# An antibody against an Ophiocordyceps Ecp2 domain protein

The surface this antibody covers centers on a loop rich in glycine and proline, with an exposed phenylalanine. A tyrosine-bearing helix leads into the loop, and a short strand, a tryptophan and a basic N-terminal stretch lie nearby. The target is an Ecp2 effector protein domain-containing protein from Ophiocordyceps, possibly just one domain of it.

Target sequence: MRPFFVLICSLVLAEGRILRPKSYSRFFPTKQTRANITDTAQMEKRDYNTAHCSGPDPASIKVIREGINYLSSLGGPPFLPQGPGSCSRVSCSWNSAIWLCNDNPSTLLISNWPDVARSAQRIVDACSELKTDGGRVKGYSIEPGGWRVVIGHTVC

Starting heavy and light variable domains: VH: EVQLVESGGVVVQPGGSLRLSCAASGFNISDYNMSWVRQAPGKGLEWVSLILVVGNIKYYADSVKGRFTISRDNSKNSLYLQMSSLRAEDTALYYCASVYYDYDSARPTGMDVWGKGTTVTVSS VL: DIQMTQSPSSLSASVGDRVTITCQASQVIYFHLNWYQQKPGKAPKLLIYDASSLHTGVPSRFSGSGSGTDFTFTISSLQPEDIATYYCQQAHKFPWTFGPGTKVDIK

Predicted complex (target, then binder):
């Protein structure tokens, strides 16, 4: 009379990394596949703190600037699930998105959101085709500590 | 069944110290961000403290900073609030709660599972 | 610190009425607003997170909307079991702060 309690005892076992099955989402990100990351990642060895202007379809510069302001205002540090290739879509509006990706095999705590926002801004500064709000931007920036930011178009 | 049960609330004199406990069952406390919230008699809710799973990073309301310490003991599946230099305005019902972390947006969200509370009375 | 206000402080309504409560933040909190229900003598219960997302198991008569600084909580058809105090809470910046609450009674 014992097989019935295994599920209860292991209710939160899989969540030892501060992860639960998602039941709440608004402005919800979709995890980006490793395939997209792999295509851009092959050129990134030891190229930290530099923007790379290749990647998915381009996003609106205006919307991305609003997303950067949003990220700069967040409290607490971002915490990412185990990688490699685990991406959180930390800003998405009007089909323009910013992803934050963990390339470490472990979970990752990033010091603060302003560091993420600065990484996104680096992409905007280096990779914008037009300097006005009507312009487009895409790219990624690889950071020390094994994380990166990606900017591009996606359905929100 | 998932539960949180607080204990340790008593009457204590001003300037005194007290440790509250919050025992979890039906889940591992090591997997969740945890929070303390208090409610003075006849008043609204006041957030007190939060402890993150990662790095045991801790946050406090200004009214308790320097006097209260949040901690956890994963081997006992328990959350604690060590209170010192207690004041009359610390009189309240103290709740513990679990905090859901939405990894898709990389931030904590709502306080999901709540205990029943334990009463602390600070009186001369 | 981000100060939260709620309006009204209390209300009485009949069963079946539409009830609306507003919440205002002193600074932009984007969508990072939660709504809680506290029935007399009970612990708070999360109803809505991130302004408009309904928590699991919460009846569909409850809803939330808004962003930035102005938020609205609605009960589309008030039921007897909805007698409670309702709190908004911002989760954008530490310290987290609650509104003062809105007491809802049945006439």
């Amino acid at each position: 009379m014992r097989p019935f309690f295994v599920l209860i005892c292991s209710l939160v076992l899989a969540e030892g990394r501060i992860l639960r099955p998602k039941s709440y989402s608004r402005f919800f990100p979709t995890k980006q596949t490793r395939a997209n990351i792999t295509d851009t990642a092959q050129m990134e060895k030891r190229d930290y703190n530099t923007a790379h202007c290749s990647g998915p379809d381009p996003a609106s510069i205006k919307v991305i600037r609003e997303g950067i302001n949003y990220l700069s205002s967040l409290g607490g540090p971002p915490f990412l699930p185990q990688g490699p290739g685990s991406c959180s879509r930390v800003s998405c509006s009007w089909n323009s998105a910013i992803w934050l990706c963990n390339d470490n095999p472990s979970t990752l705590l990033i010091s603060n959101w302003p560091d993420v926002a600065r990484s996104a801004q680096r992409i905007v500064d280096a990779c914008s085709e037009l300097k006005t709000d009507g312009g487009r931007v895409k790219g990624y920036s690889i950071e020390p500590g094994g994380w990166r930011v990606v900017i591009g178009h996606t359905v929100c | 069944e998932v539960q949180l049960v607080e204990s340790g609330g008593v009457v204590v004199q001003p300037g005194g110290s007290l440790r509250l406990s919050c025992a979890a069952s039906g889940f591992n406390i090591s997997d969740y961000n945890m929070s303390w919230v208090r409610q003075a008699p006849g008043k609204g809710l006041e957030w007190v403290s939060l402890i993150l799973v990662v790095g045991n990073i801790k946050y406090y309301a200004d009214s308790v900073k320097g006097r209260f310490t949040i901690s956890r003991d994963n081997s006992k599946n328990s959350l604690y609030l060590q209170m010192s230099s207690l004041r009359a305005e610390d009189t309240a019902l103290y709740y513990c709660a679990s905090v859901y972390y939405d990894y898709d947006s990389a931030r904590p969200t709502g306080m999901d599972v709540w205990g029943k509370g334990t009463t602390v009375t600070v009186s001369s | 610190d981000i100060q939260m206000t709620q309006s009204p402080s209390s209300l009485s309504a009949s069963v079946g009425d539409r009830v609306t409560i507003t919440c205002q933040a002193s600074q932009v909190i984007y969508f990072h607003l939660n709504w809680y229900q506290q029935k007399p003598g009970k612990a708070p219960k999360l109803l809505i997170y991130d302004a408009s997302s309904l928590h699991t198991g919460v009846p569909s008569r409850f809803s939330g909307s808004g962003s930035g600084t102005d938020f609205t909580f609605t009960i589309s058809s008030l039921q007897p079991e909805d007698i409670a105090t309702y709190y908004c809470q911002q989760a954008h910046k530490f310290p987290w702060t609650f509104g003062p609450g809105t007491k809802v009674d049945i006439k």

Every structure and effect described here comes from computer prediction rather than measurement. Numbering runs sequentially along each chain. Antibody residues are labelled heavy or light, and all others belong to the target. Each candidate is compared with the parent sequence, the best design up to that point.

## Heavy CDR3 and the rim of the site

The first candidate, heavy Asp104Val, is predicted to diminish binding. The aspartate forms a salt bridge with Lys22 and rests against Pro29, whereas the valine variant cannot be placed reliably on the target. A small, charged side chain plausibly suits this basic stretch better than a branched hydrocarbon.

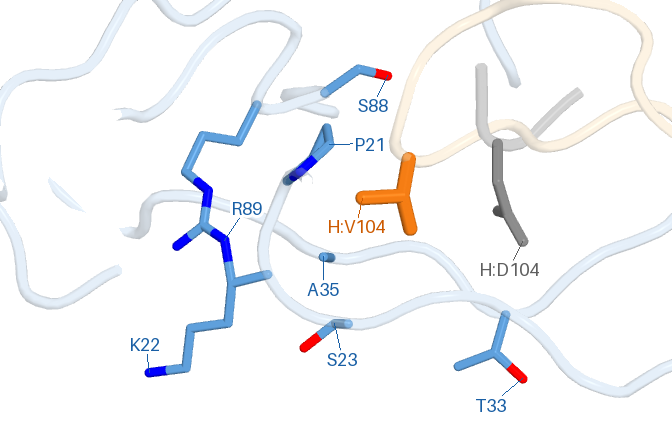
Heavy Asp104Val near Lys22, Ser23 and Arg89, with the old side chain in gray, the new one in orange and target residues in blue. Dashes in these pictures mark polar contacts in a single prediction; the discussion ignores those that don't recur across predictions.

Heavy Val54Leu is predicted to be neutral. Valine at this CDR2 position touches Phe79 and Leu109, while leucine, in a shifted pose, keeps only Phe79. The extra carbon offers no evident advantage, and the parent sequence stays.

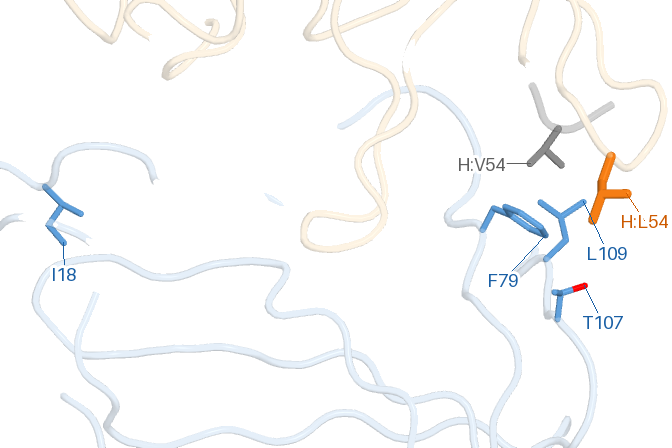
Heavy Val54Leu beside Phe79 and Leu109.

The combination heavy Tyr32Ala/heavy Val53Glu/light Ser53Trp underperforms in silico. Neither heavy residue has a steady target contact beforehand, and light Ser53 only grazes Arg26. The variant has no dependable pose, so the contacts do not explain the loss.

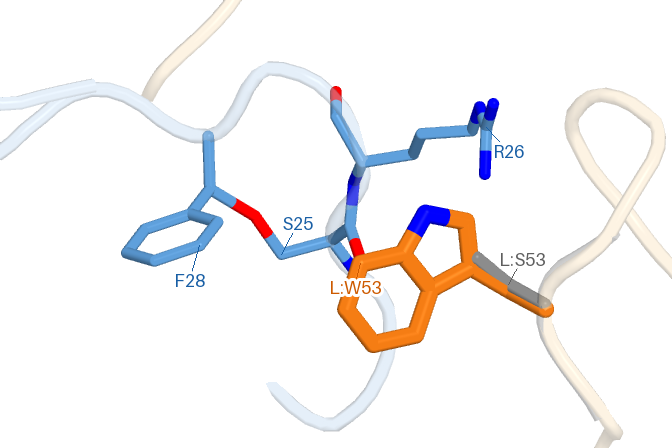
Light Ser53Trp laid onto the parent pose, near Ser25, Arg26 and Phe28.

With light Thr56Arg, predicted affinity is essentially unchanged. Neither side chain engages the target consistently. As the pose moves, light Lys93 meets Ser73 and heavy Leu52 leaves Pro77, an apparently even trade. The arginine is not kept.

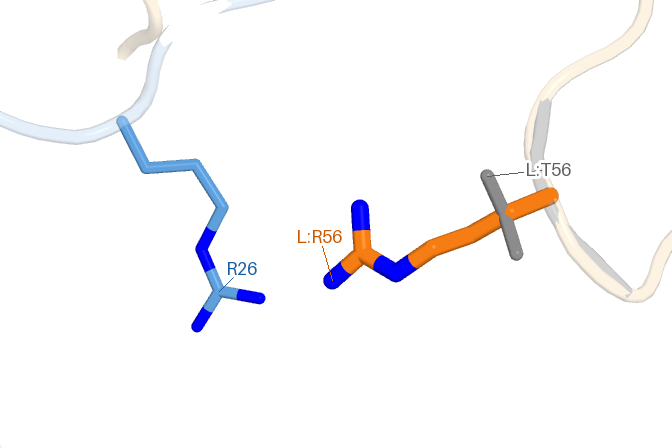
Light Thr56Arg, with target Arg26.

Heavy Asp31Asn/heavy Tyr103Glu/heavy Ala106Phe/light His92Ser is strongly disfavored by the calculation. In the parent, heavy Tyr103 lies against Pro81, heavy Ala106 sits on Trp113, and light His92 hydrogen-bonds to Ser73; heavy Asp31 has no regular partner. No credible complex emerges afterwards. Putting charge beside a proline or crowding the tryptophan could each be costly, but the effects cannot be separated.

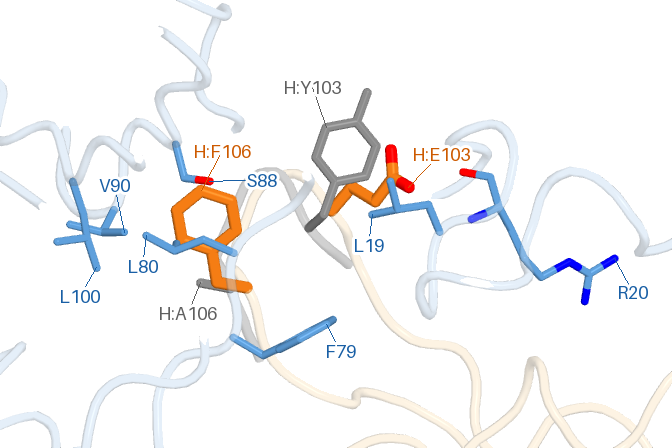
Heavy Ala106Phe and heavy Tyr103Glu laid onto the parent pose, near Phe79, Leu80, Ser88 and Val90.

## Heavy CDR2, CDR3 and the proline-rich loop

Heavy Leu52Phe is predicted to boost binding substantially. Leucine reaches only Pro77, but phenylalanine spans Pro77, Phe79 and Leu109, and the adjusted pose also brings heavy Val53 against Phe79. Aromatic faces pack well against proline rings and other aromatics, which probably explains the fit to this nonpolar patch. This candidate becomes the parent sequence.

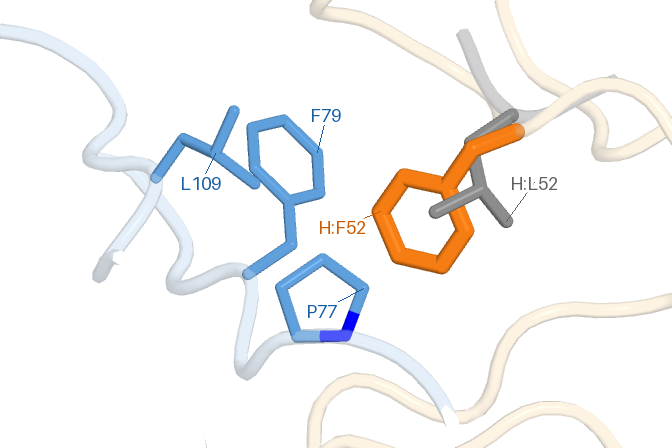
Heavy Leu52Phe with Pro77, Phe79 and Leu109.

For heavy Val53Tyr/heavy Tyr59Ile/light Thr56Trp, predicted affinity decreases sharply. Heavy Tyr53 retains the Phe79 contact, while heavy Ile59 loses the tyrosine's faint touch on Gly76 and Pro77. Light Trp56 finds Arg17, and light Phe94 reaches Gly76 as the antibody shifts. These changes do not account for so large a drop, but they show that new contacts need not improve a design.

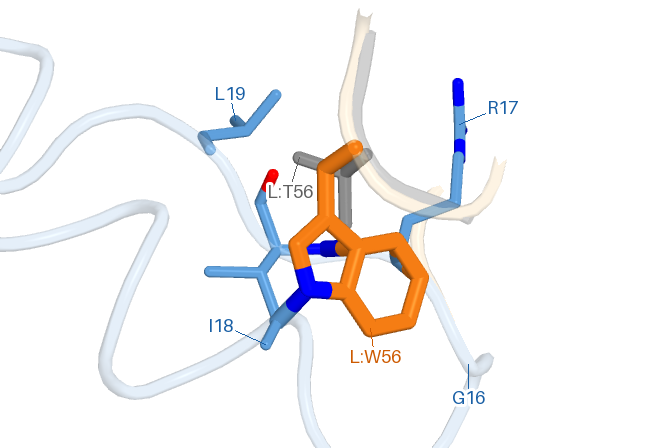
Light Thr56Trp near Gly16, Arg17, Ile18 and Leu19.

Heavy Asp104Ile is predicted to be deleterious. In the current parent, the aspartate's contact is a main-chain hydrogen bond with Arg89, rather than the earlier salt bridge. Isoleucine loses that bond and merely brushes Pro21, Ser88 and Arg89. Valine and isoleucine are both hydrophobic and branched next to the backbone, so either property may be unwelcome at this part of the loop.

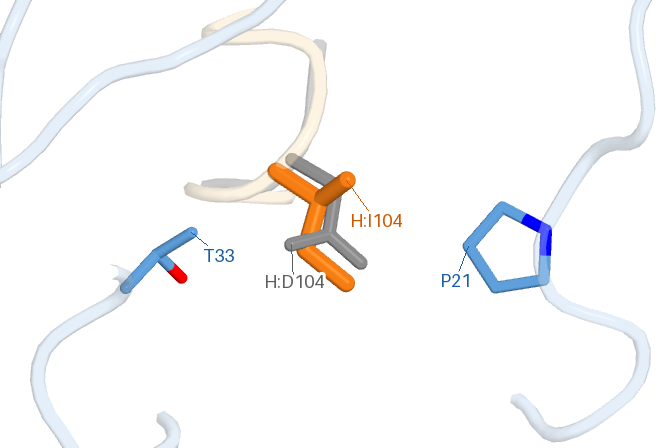
Heavy Asp104Ile near Pro21 and Thr33.

Heavy Tyr100Asp/heavy Ala106Ile/light His92Ser performs about as well as the parent in silico. Heavy Ile106 extends beyond Trp113 to Pro78, Phe79, Leu80, Ser88 and Val90. Meanwhile, heavy Tyr103 comes away from Phe79 and Leu80, and heavy Asp104 loses its bond to Arg89. Light Ser92 preserves only the main-chain bond to Gly75, giving up Ser73 and Leu74, and heavy Asp100 drops marginal contacts with Arg17 and Arg20. Gains and losses may cancel, and none of these substitutions is retained.

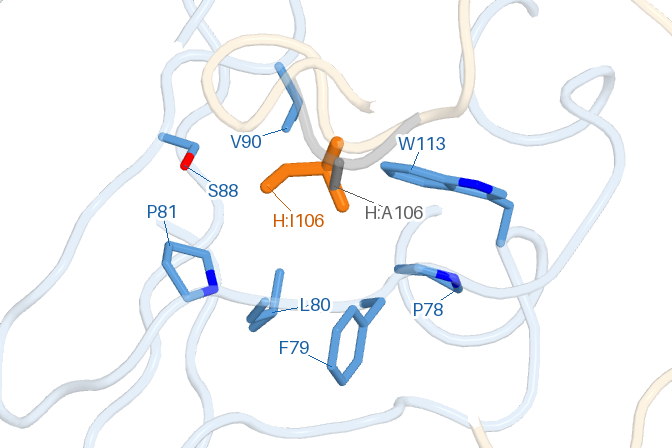
Heavy Ala106Ile among Pro78, Phe79, Leu80, Val90 and Trp113.

The calculation heavily disfavors heavy Phe52Ser/light Tyr30Phe/light Asp50Asn. The variant lacks a trustworthy pose. Serine is too small and polar to replace the ring covering Pro77, Phe79 and Leu109, making it the natural suspect. However, light Tyr30 lies against Tyr70 and light Asp50 skims Arg17, so those substitutions may contribute too.

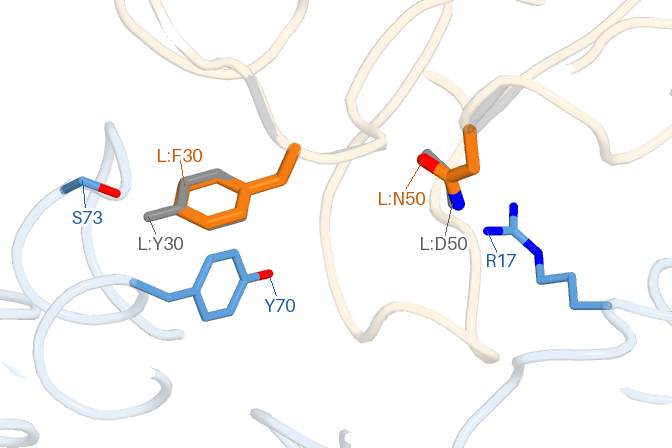
Light Tyr30Phe and light Asp50Asn laid onto the parent pose, near Arg17, Tyr70 and Ser73.

## The Tyr70 helix and the periphery

Heavy Asn28Thr/heavy Ile29Ser/light His32Leu/light His92Phe outperforms the parent in silico. The heavy positions stay clear of the target. Light Leu32 gives up the histidine's hydrogen bond to Tyr70 but still packs there. Light Phe92 loses a hydrogen bond to Ser73, adds Tyr70 to its packing against Ser73 and Leu74, and keeps the main-chain bond to Gly75.

In the new pose, light Phe31 also meets Tyr70, and heavy Arg107 hydrogen-bonds to it. Nonpolar cover for this tyrosine may be worth more than the histidines' polar contacts, although no substitution is tested alone. All four carry forward.

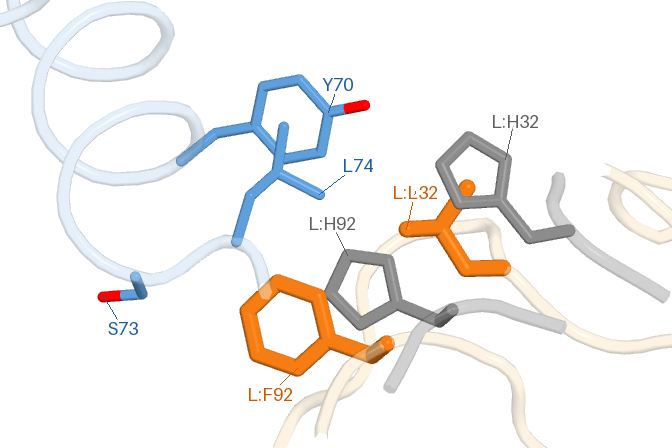
Light His92Phe and light His32Leu beside Tyr70, Ser73 and Leu74.

Heavy Asn56Asp has no appreciable effect on predicted binding. Neither residue holds on to the target, so the added charge has no evident partner. Neighboring heavy Ile57 reaches Leu109 as the pose shifts, but the parent sequence remains in place.

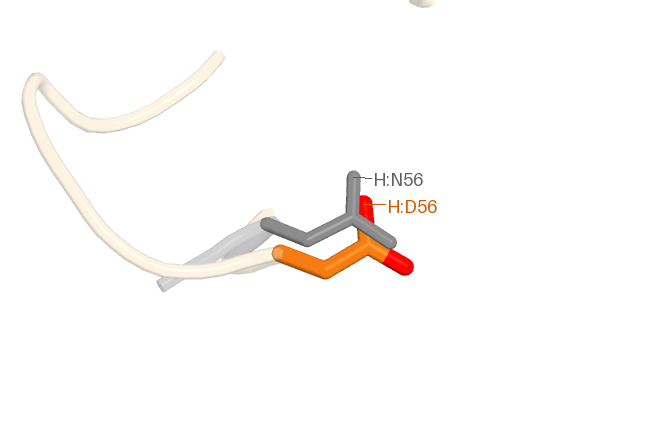
Heavy Asn56Asp, with no target residue close enough to be drawn.

## The heavy loops around Pro77 and Trp113

With heavy Val54Pro/heavy Pro108Phe/heavy Gly110Tyr, predicted affinity increases. Heavy Phe108 lies on Gly76 and Pro77, where the old proline had no lasting contact. Heavy Pro54 keeps Phe79 but leaves Leu109, and heavy Tyr110, like the glycine, stays off the target.

The pose readjusts so that heavy Ile57 meets Leu109, heavy Tyr101 hydrogen-bonds to the Pro77 backbone, and light Phe94 touches Gly75. The recent Tyr70 contacts from heavy Arg107 and light Phe31 disappear, as does the contact between heavy Val53 and Phe79. A flat ring suits the exposed glycine-proline segment, though altered loop shape could also explain the gain. The three substitutions join the parent sequence together.

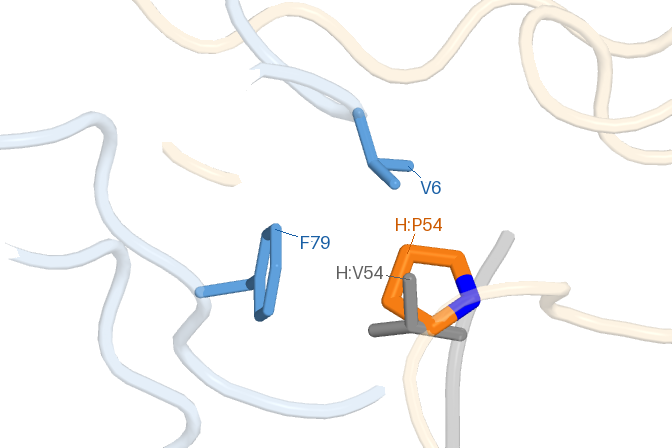
Heavy Val54Pro near target Val6 and Phe79.

Heavy Ala106Tyr/heavy Asp112Asn/light Tyr30Phe/light Asp50Gln is predicted to diminish binding greatly, and yields no convincing pose. Of the original residues, heavy Ala106 contacts Trp113 and light Tyr30 contacts Tyr70; the aspartates have no steady target partners. A tyrosine may be too bulky beside Trp113, echoing the earlier phenylalanine. Yet light Tyr30Phe and a change at light Asp50 also recur from a disfavored candidate, leaving the cause open.

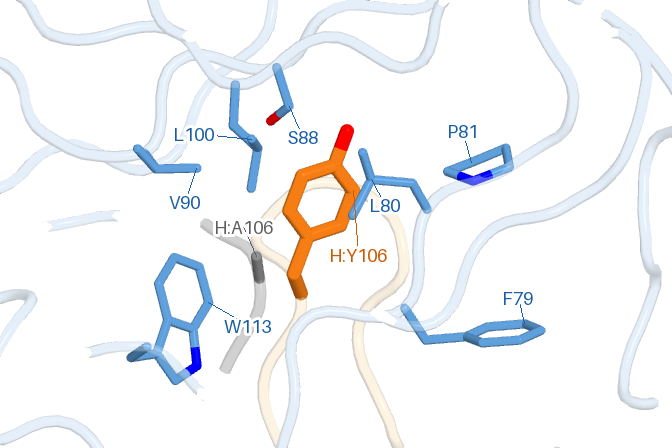
Heavy Ala106Tyr near Phe79, Leu80, Val90 and Trp113.

Heavy Asp102Glu/heavy Tyr103Asn/heavy Phe108Trp/heavy Asp112Asn is disfavored by the calculation. Heavy Asn103 keeps the backbone hydrogen bond to Ser88 but trades Phe79 for Pro81, while heavy Trp108 covers the same Gly76 and Pro77 as phenylalanine. Heavy Glu102 just reaches Arg20, and heavy position 112 remains out of contact. The shift also breaks the bond from heavy Tyr101 to Pro77 and separates light Leu32 from Tyr70. Thinner aromatic packing on Phe79 may be part of the cost.

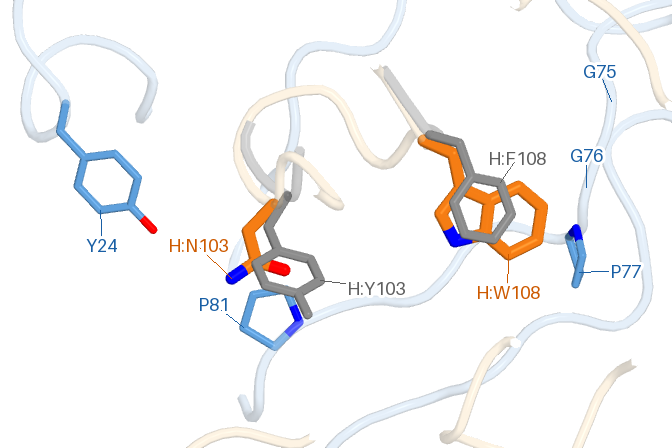
Heavy Tyr103Asn and heavy Phe108Trp near Gly75, Gly76, Pro77 and Pro81.

Heavy Ser105Met/heavy Ala106Ile/heavy Arg107Met underperforms by a wide margin in silico. In the parent, these residues respectively graze Arg89 and Val90, rest on Trp113, and lie along Leu74. The variant's placement is too uncertain to interpret. Isoleucine appeared earlier in a neutral combination, so it cannot simply be blamed; a run of sizeable hydrophobic residues may instead disturb this loop.

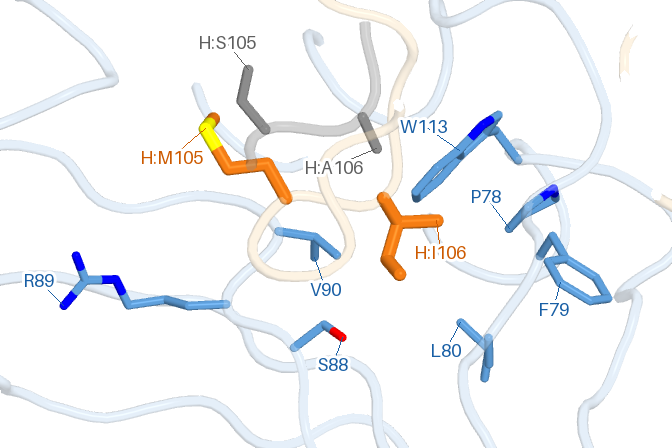
Heavy Ala106Ile and heavy Ser105Met near Phe79, Arg89, Val90 and Trp113.

## What this target wants

The best design overall carries heavy Asn28Thr/Ile29Ser/Leu52Phe/Val54Pro/Pro108Phe/Gly110Tyr and light His32Leu/His92Phe. It is predicted to bind far better than the starting antibody, with a confidently modelled interface.

Final sequences: VH: EVQLVESGGVVVQPGGSLRLSCAASGFTSSDYNMSWVRQAPGKGLEWVSLIFVPGNIKYYADSVKGRFTISRDNSKNSLYLQMSSLRAEDTALYYCASVYYDYDSARFTYMDVWGKGTTVTVSS VL: DIQMTQSPSSLSASVGDRVTITCQASQVIYFLLNWYQQKPGKAPKLLIYDASSLHTGVPSRFSGSGSGTDFTFTISSLQPEDIATYYCQQAFKFPWTFGPGTKVDIK

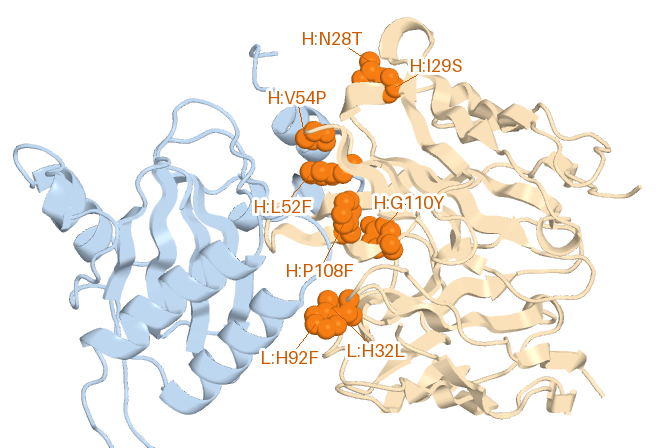
The whole final complex, with the target in pale blue, the antibody in pale orange and side chains that differ from the start as orange spheres.

The predictions favor aromatic cover over the loop from Gly76 to Phe79. The clearest evidence is for heavy Phe52, on Pro77 and Phe79, the only beneficial substitution tested alone. Heavy Phe108 covers Gly76 and Pro77, while heavy Tyr101 and heavy Tyr103 pack on Phe79 and form hydrogen bonds with the loop backbone and Ser88, respectively. Modest nonpolar side chains at heavy positions 54 and 57 complete the patch.

Around Tyr70, Ser73 and Leu74, the calculations favor a largely hydrophobic face of light Tyr30, light Leu32 and light Phe92, although that evidence comes from combined substitutions. In heavy CDR3, they favor keeping heavy Asp104 beside Arg89, and offer no reason to replace the small heavy Ala106 on Trp113 or the long heavy Arg107 along Leu74.

The predictions argue against branched hydrophobic residues at heavy position 104. More tentatively, they argue against aromatics at heavy position 106, a hydrophobic run across the CDR3 tip, and replacing the rings at heavy positions 52 and 103 with polar side chains. Adding charge where there is no target partner brings no predicted benefit.